We started from a 63-residue minibinder that lay against its target, an MPN domain-containing protein, with its first helix making most of the contacts and its second helix alongside.

The target sequence: MNVYINQKVYNDLISHSFKRLPEEACGFILGGQAHGKNEELQASTFIPLRNVASNPRNRFDISPVEMLPYLMDSNNTVIGLFHSHPTAPPIPSEQDLQTLWHAIPTYWILSMLQPQHPKLQLYQIKKATSTTYHKLAFVIGQ

The starting binder: SVNLSPLRRELAKDALYLLKRFYAENEAIYEENKGKDKKIAAEAKEHMRKLKESIAEVEEALA

Here is the predicted structure of the unmutated complex.
Amino acid sequence: MNVYINQKVYNDLISHSFKRLPEEACGFILGGQAHGKNEELQASTFIPLRNVASNPRNRFDISPVEMLPYLMDSNNTVIGLFHSHPTAPPIPSEQDLQTLWHAIPTYWILSMLQPQHPKLQLYQIKKATSTTYHKLAFVIGQ
Amino acid sequence: SVNLSPLRRELAKDALYLLKRFYAENEAIYEENKGKDKKIAAEAKEHMRKLKESIAEVEEALA
């Protein structure tokens, strides 16, 4: 699976993540199939969401009520779930692997461990008897 | 009712599960705090009301 990331999406998730320090930032990625192909996704819009976790420096949580308009809008499709790691590498934690969003095709993690060189990684997380994850290829465009 | 793509139907099912879980959590908060902390109980009740509306909307879309 390849993900094509609009430059504005990348700039927005970076900006949101810096604004939320030292807390984990979170949000949705809206988009759809690129070139009508199942193995290609185009990320077109970043939706910043409020982190409502009780310990927001180490976890994120999103209110289902705030998420609902983005799930129900027939003109937009949620294709990704984003969060930041203020002090950790861009690798899913055990808590990240316990996500309840089973149908979201891509999971985006921005590491700010080195804030002058933030690192983005994209994953597919598979829920079976054990949880596994795999890196996804992506390209950021203008 | 609203037509949902296959992906959006699965996302809506995930959302419905989470909404119902949050409703149950707020119900427990309400029961624990009614007659003890009226502010916390009232907040939990308001959350339940909003969650119930959201649950109904998602269930209609999935019907």

Every structure and every verdict on binding here was computed, and none was measured.

Along the binder's first helix, L7 rested on target T77 and A103, while R8 hydrogen-bonded to the backbone of target L71, D73 and N76. Binder L11 sat among target L71, A103 and I104, and D14 bonded to the backbone of target H102 and A103. Further along, binder A15, Y17, L18, L19 and F22 together covered target P64, L100 and W101. From the second helix, L51 reached target V65 and V58 reached target L68. Each variant was compared with its parent, the best design up to that point.

The first variant, R8F, ranked level with the parent. The arginine's hydrogen bonds to the target backbone gave way to a ring lying against target L71 and M72. Nonpolar contact may have made up for the lost bonds, and the parent stayed.

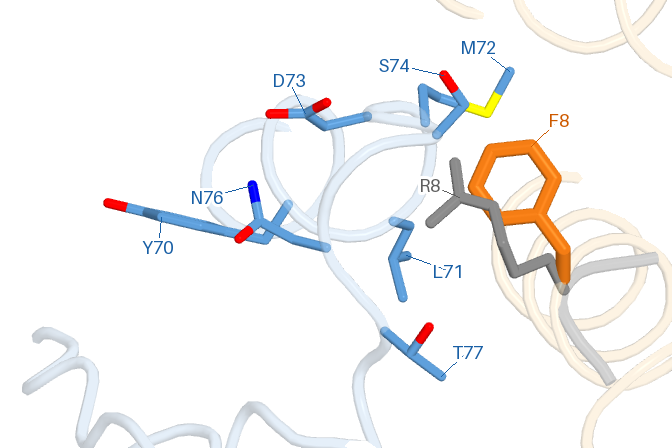
R8F is shown near target L71, M72, D73 and N76, with the old side chain gray, the new one orange and target residues blue. Dashes in these pictures mark polar contacts in a single prediction; the discussion ignores those that don't recur across predictions.

E10F/V58I scored below the parent. Binder E10 had only grazed target A103, and V58 had leaned on target L68. The variant could not be placed reliably on the target, so there were no new contacts to tell us which change was responsible.

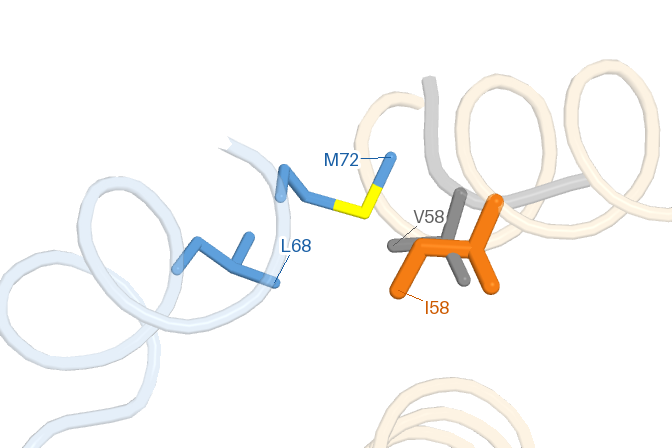
V58I is shown beside target L68 and M72.

Next came D14G/L19F, which was predicted to be harmful. Binder D14 had touched target W101 and H102 besides making its backbone bonds, and L19 had rested on target P64. Glycine removes a side chain and tends to loosen a helix, while phenylalanine needs more room than leucine. With no dependable model of the complex, either remained a possible cause.

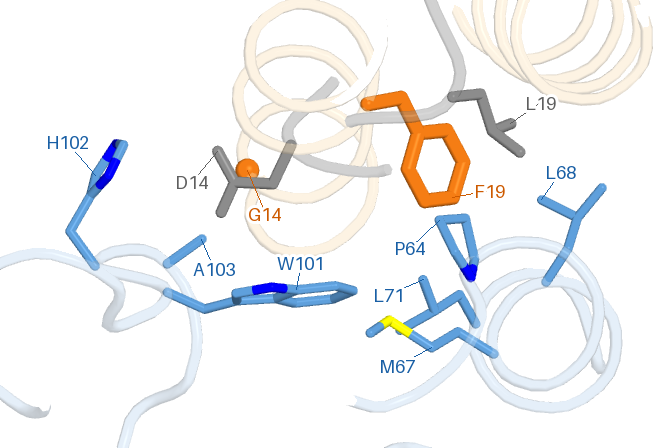
D14G and L19F are shown with target P64, W101, H102 and A103.

R21Y/L51R ranked lower than the parent. Binder R21 had been at the fringe of target L100, whereas L51 had sat against target V65. A charge might be unwelcome beside that valine, but no clear binding arrangement emerged, and neither change was tested alone.

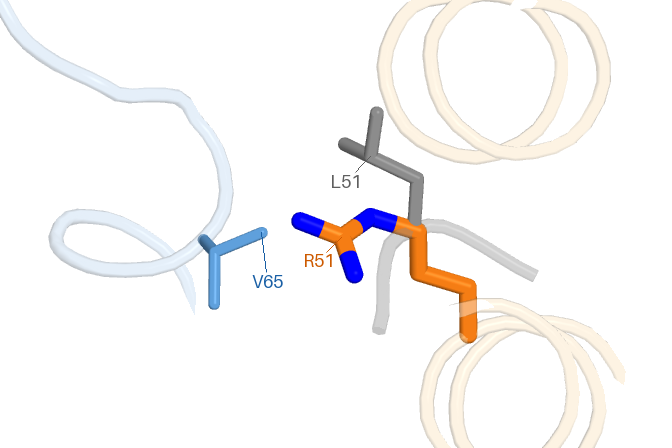
L51R is shown opposite target V65.

R8Q/L11Q scored far above the parent. Binder Q8 kept the backbone bonds to target D73 and N76, giving up the bond to L71 and the contact with S74. Binder Q11 lost the leucine's contact with target I104 but still lay against L71 and A103, and it added hydrogen bonds to the backbone of target V78 and A103. Binder L4 also picked up target M72.

Think about what glutamine offers: a short nonpolar stem with an amide at its tip. That plausibly suited a site where greasy side chains lay next to backbone groups that leucine could not bond to. The two changes shared the credit, and this variant became the parent.

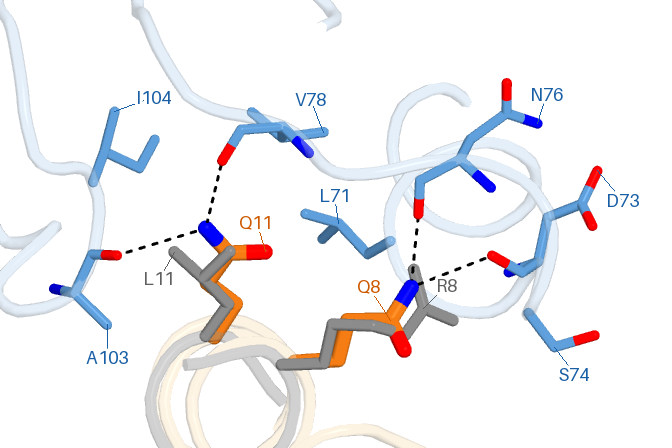
R8Q and L11Q are shown among target L71, D73, N76, V78 and A103.

Q11Y was predicted to be harmless, though it brought no gain. Tyrosine kept the bond to target V78 and spread over target L71, V78, A103 and I104, but lost the bond to A103. Nearby, binder D14 lost its backbone bonds, and Q8 switched from target N76 to M72. Broader packing may have offset the missing bonds, and Q11 was retained.

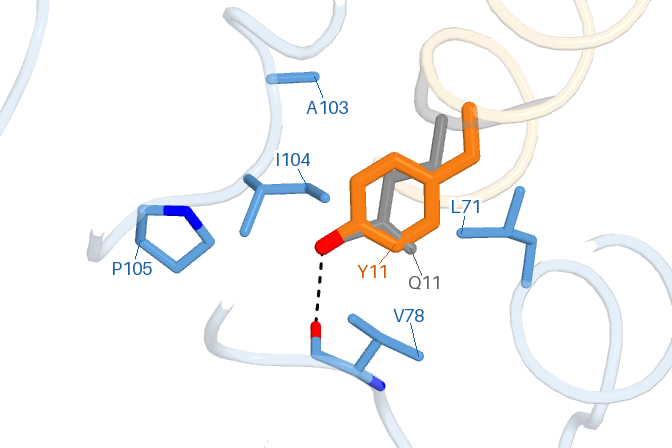
Q11Y is shown with target L71, V78, A103 and I104.

A15L ranked higher than the parent. Where alanine had touched only target W101, leucine reached P64, L68 and L71 on the target's helix. The binder's second helix also gained contacts, E57 with target L68 and V58 with target M72. Leucine's particular shape seemed to fit this nonpolar surface, and the change was carried forward.

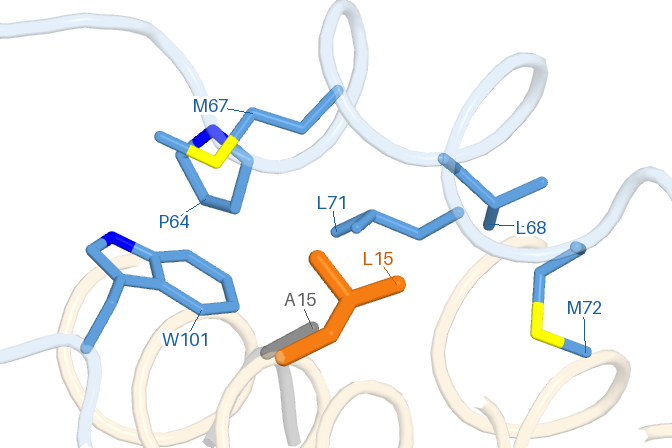
A15L is shown facing target P64, L68, L71 and W101.

With Q8Y/L19F, the design scored far below its parent. Binder Q8 had bonded to the backbone of target D73 and N76, and L19 had covered target P64 and V65. The prediction gave no trustworthy placement for the variant. L19F had now appeared in two unfavorable pairs, which made it a suspect, although it was never isolated.

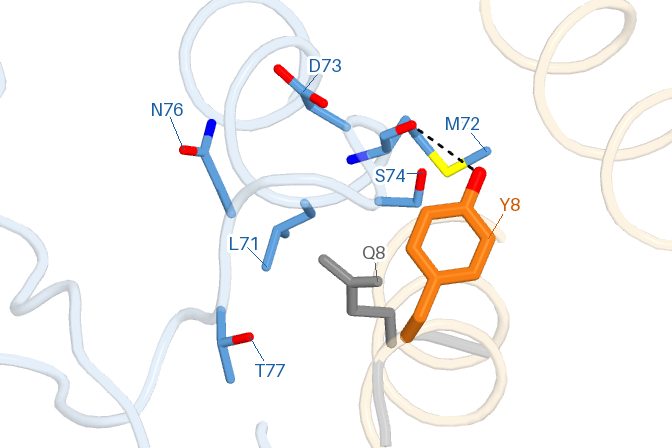
Q8Y is shown near target M72, D73, S74 and N76.

D14T/E57I was predicted to be helpful. Threonine gave up the aspartate's backbone bonds to target H102 and A103, stayed on W101 and added L100. Isoleucine touched target L68, as the glutamate had, and binder L7 gained target P105. Each change removed a negative charge beside nonpolar target residues, a reasonable explanation for the gain, though their shares could not be separated. Both went into the new parent.

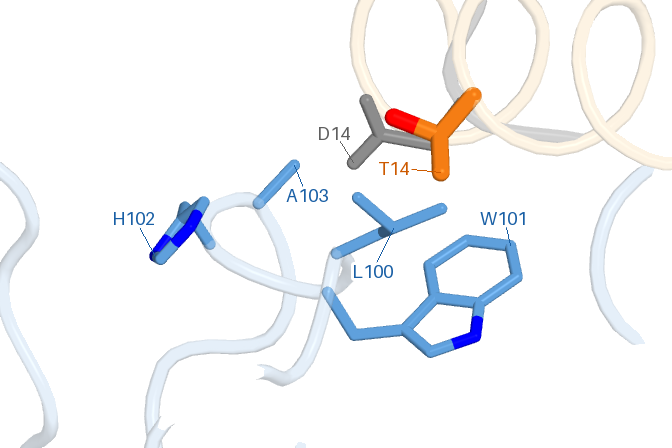
D14T is shown beside target L100, W101, H102 and A103.

L4V/L51Y ranked lower than that parent. The shorter valine no longer held on to target M72. Tyrosine still met target V65, as the leucine had, but binder L19 lost its own contact with V65. Thinner nonpolar coverage at either end of the interface could have accounted for the drop.

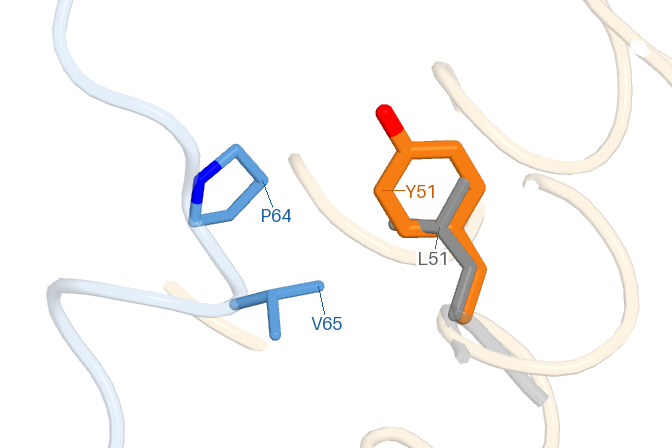
L51Y is shown with target P64 and V65.

The pair L7Y/E10G was predicted to be harmful. Binder L7 had lain on target A103 and P105, while tyrosine exchanged A103 for T77 and bonded to the backbone of target V78. Position 10 only brushed target A103, before and after. The added hydrogen bond was thus not enough, perhaps because glycine destabilized the helix or because the A103 contact was missed.

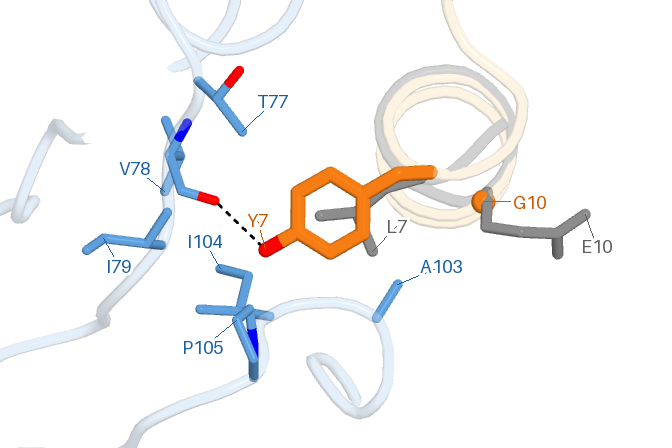
L7Y and E10G are shown near target T77, V78, A103 and P105.

Q11R, a single change, scored below the parent. Arginine preserved the backbone bonds to target V78 and A103 but not the glutamine's packing against L71 and A103. Binder L4, L7 and Q8 lost contacts too, although others appeared further along the helix. Hydrogen bonding alone apparently did not satisfy this site, where the longer, charged side chain may have unsettled its neighbors.

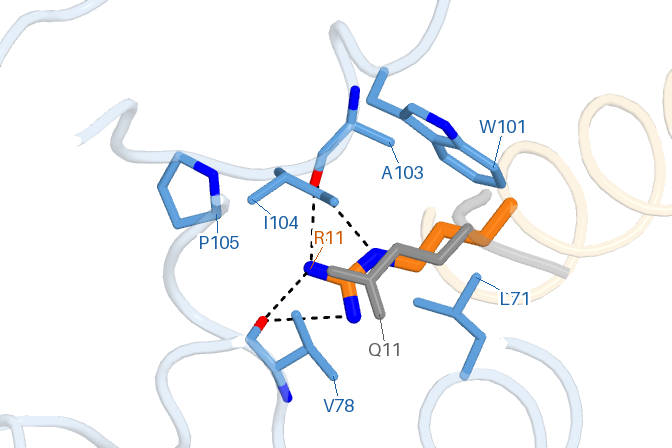
Q11R is shown among target L71, V78, W101 and A103.

Then came Q11I/F22H, which ranked lower than the parent. Here we had the reverse situation: isoleucine kept the packing against target L71 and A103 but could not form the hydrogen bonds, and binder Q8 lost its bonds as well. Histidine stayed on target P64, like the phenylalanine before it. The result fitted a need for both packing and bonding at position 11, although F22H may have contributed.

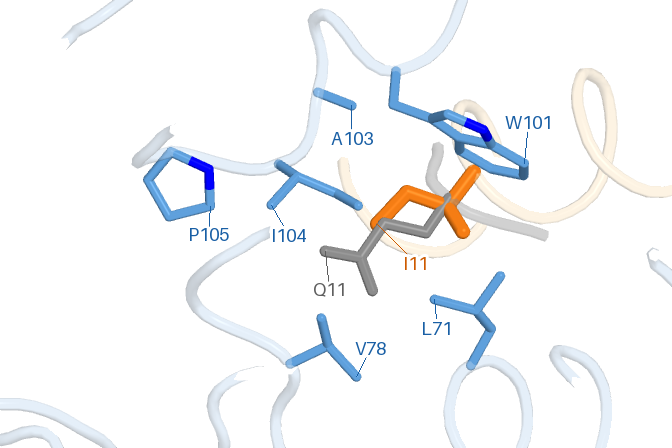
Q11I is shown with target L71, V78, A103 and I104.

L7M/L18D scored about even with the parent. Methionine kept target P105 and let go of A103, while aspartate kept target P64 and L100 and let go of W101. You might have expected a penalty for putting a charge there. Binder L15 picked up target W101 and Q11 picked up target I104, which may have compensated. Neither change was kept.

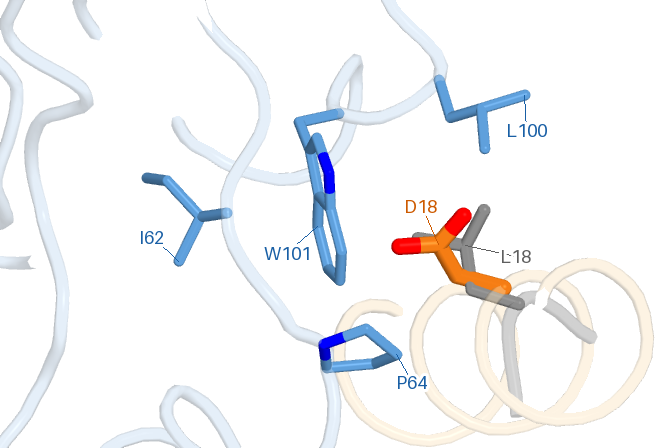
L18D is shown between target P64, L100 and W101.

L15G/L51A was predicted to be harmless, leaving the parent in place. Binder L15 had by now spanned target P64, M67, L68, L71 and M72, and L51 had rested on target V65, yet their small replacements hardly reached the target. Binder F22 and K50 gained contact with target V65, while Q11 lost target L71 and L18 lost target L100. The contacts did not explain why so much could be removed without cost.

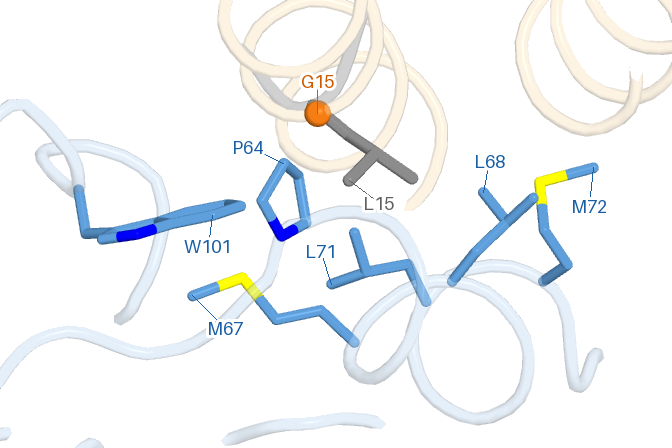
L15G is shown facing target P64, M67, L68, L71 and M72.

L15M ranked far lower than the parent. Methionine kept target P64, M67 and L71 and added W101, but lost L68 and M72. Binder L19 also came off target V65, and V58 came off target L68. Since glycine had been tolerated here, at least alongside L51A, lost contact alone was a poor explanation. The longer side chain may instead have disturbed how the neighboring residues sat on the target.

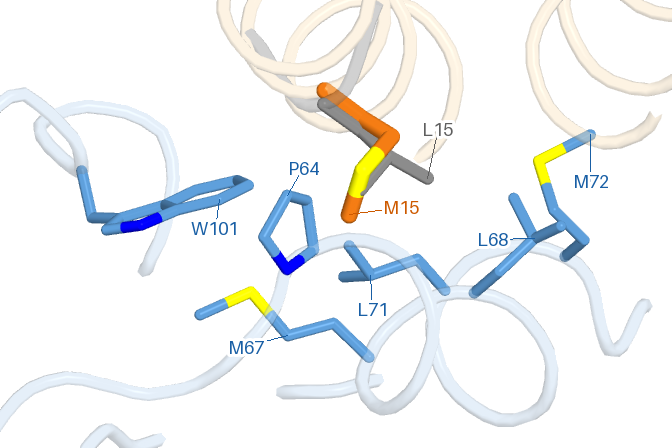
L15M is shown with target P64, M67, L68, L71, M72 and W101.

The best design overall was therefore R8Q/L11Q/D14T/A15L/E57I, which ranked far higher than the start and had a confidently predicted interface.

Its sequence: SVNLSPLQREQAKTLLYLLKRFYAENEAIYEENKGKDKKIAAEAKEHMRKLKESIAIVEEALA

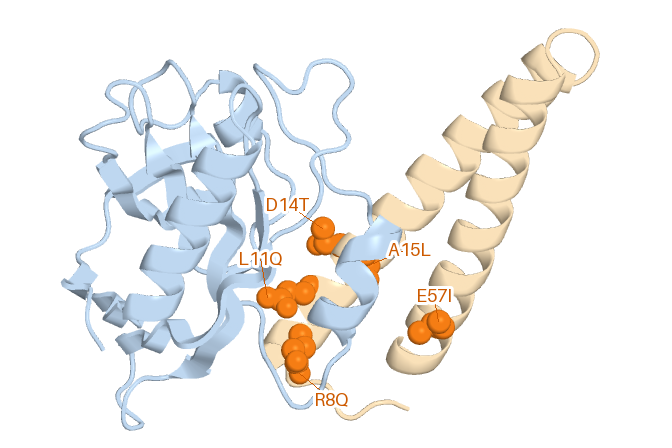
The whole final complex is shown with the target pale blue, the binder pale orange and the side chains that differ from the start as orange spheres.

So what did this target want from a binder? At binder position 11, the predictions favored a side chain that could both pack and hydrogen-bond to the target backbone at V78, as glutamine and tyrosine did. Glutamine at position 8 accompanied it, bonding to target D73 and N76. Around that polar anchor they favored a largely nonpolar face: binder L15 against the target helix from P64 to M72, and the uncharged pair T14 and I57 against target L100, W101 and L68. Binder L4, L7, Y17, L18, L19, F22, L51 and V58 completed the surface, though L7M/L18D and L15G/L51A showed that a contact was not always a requirement.

The clearest things to avoid were methionine at binder position 15 and arginine at 11. With less certainty, because they came in pairs, the predictions also disfavored isoleucine at 11, phenylalanine at 19, arginine or tyrosine at 51, and glycine at 10 or 14.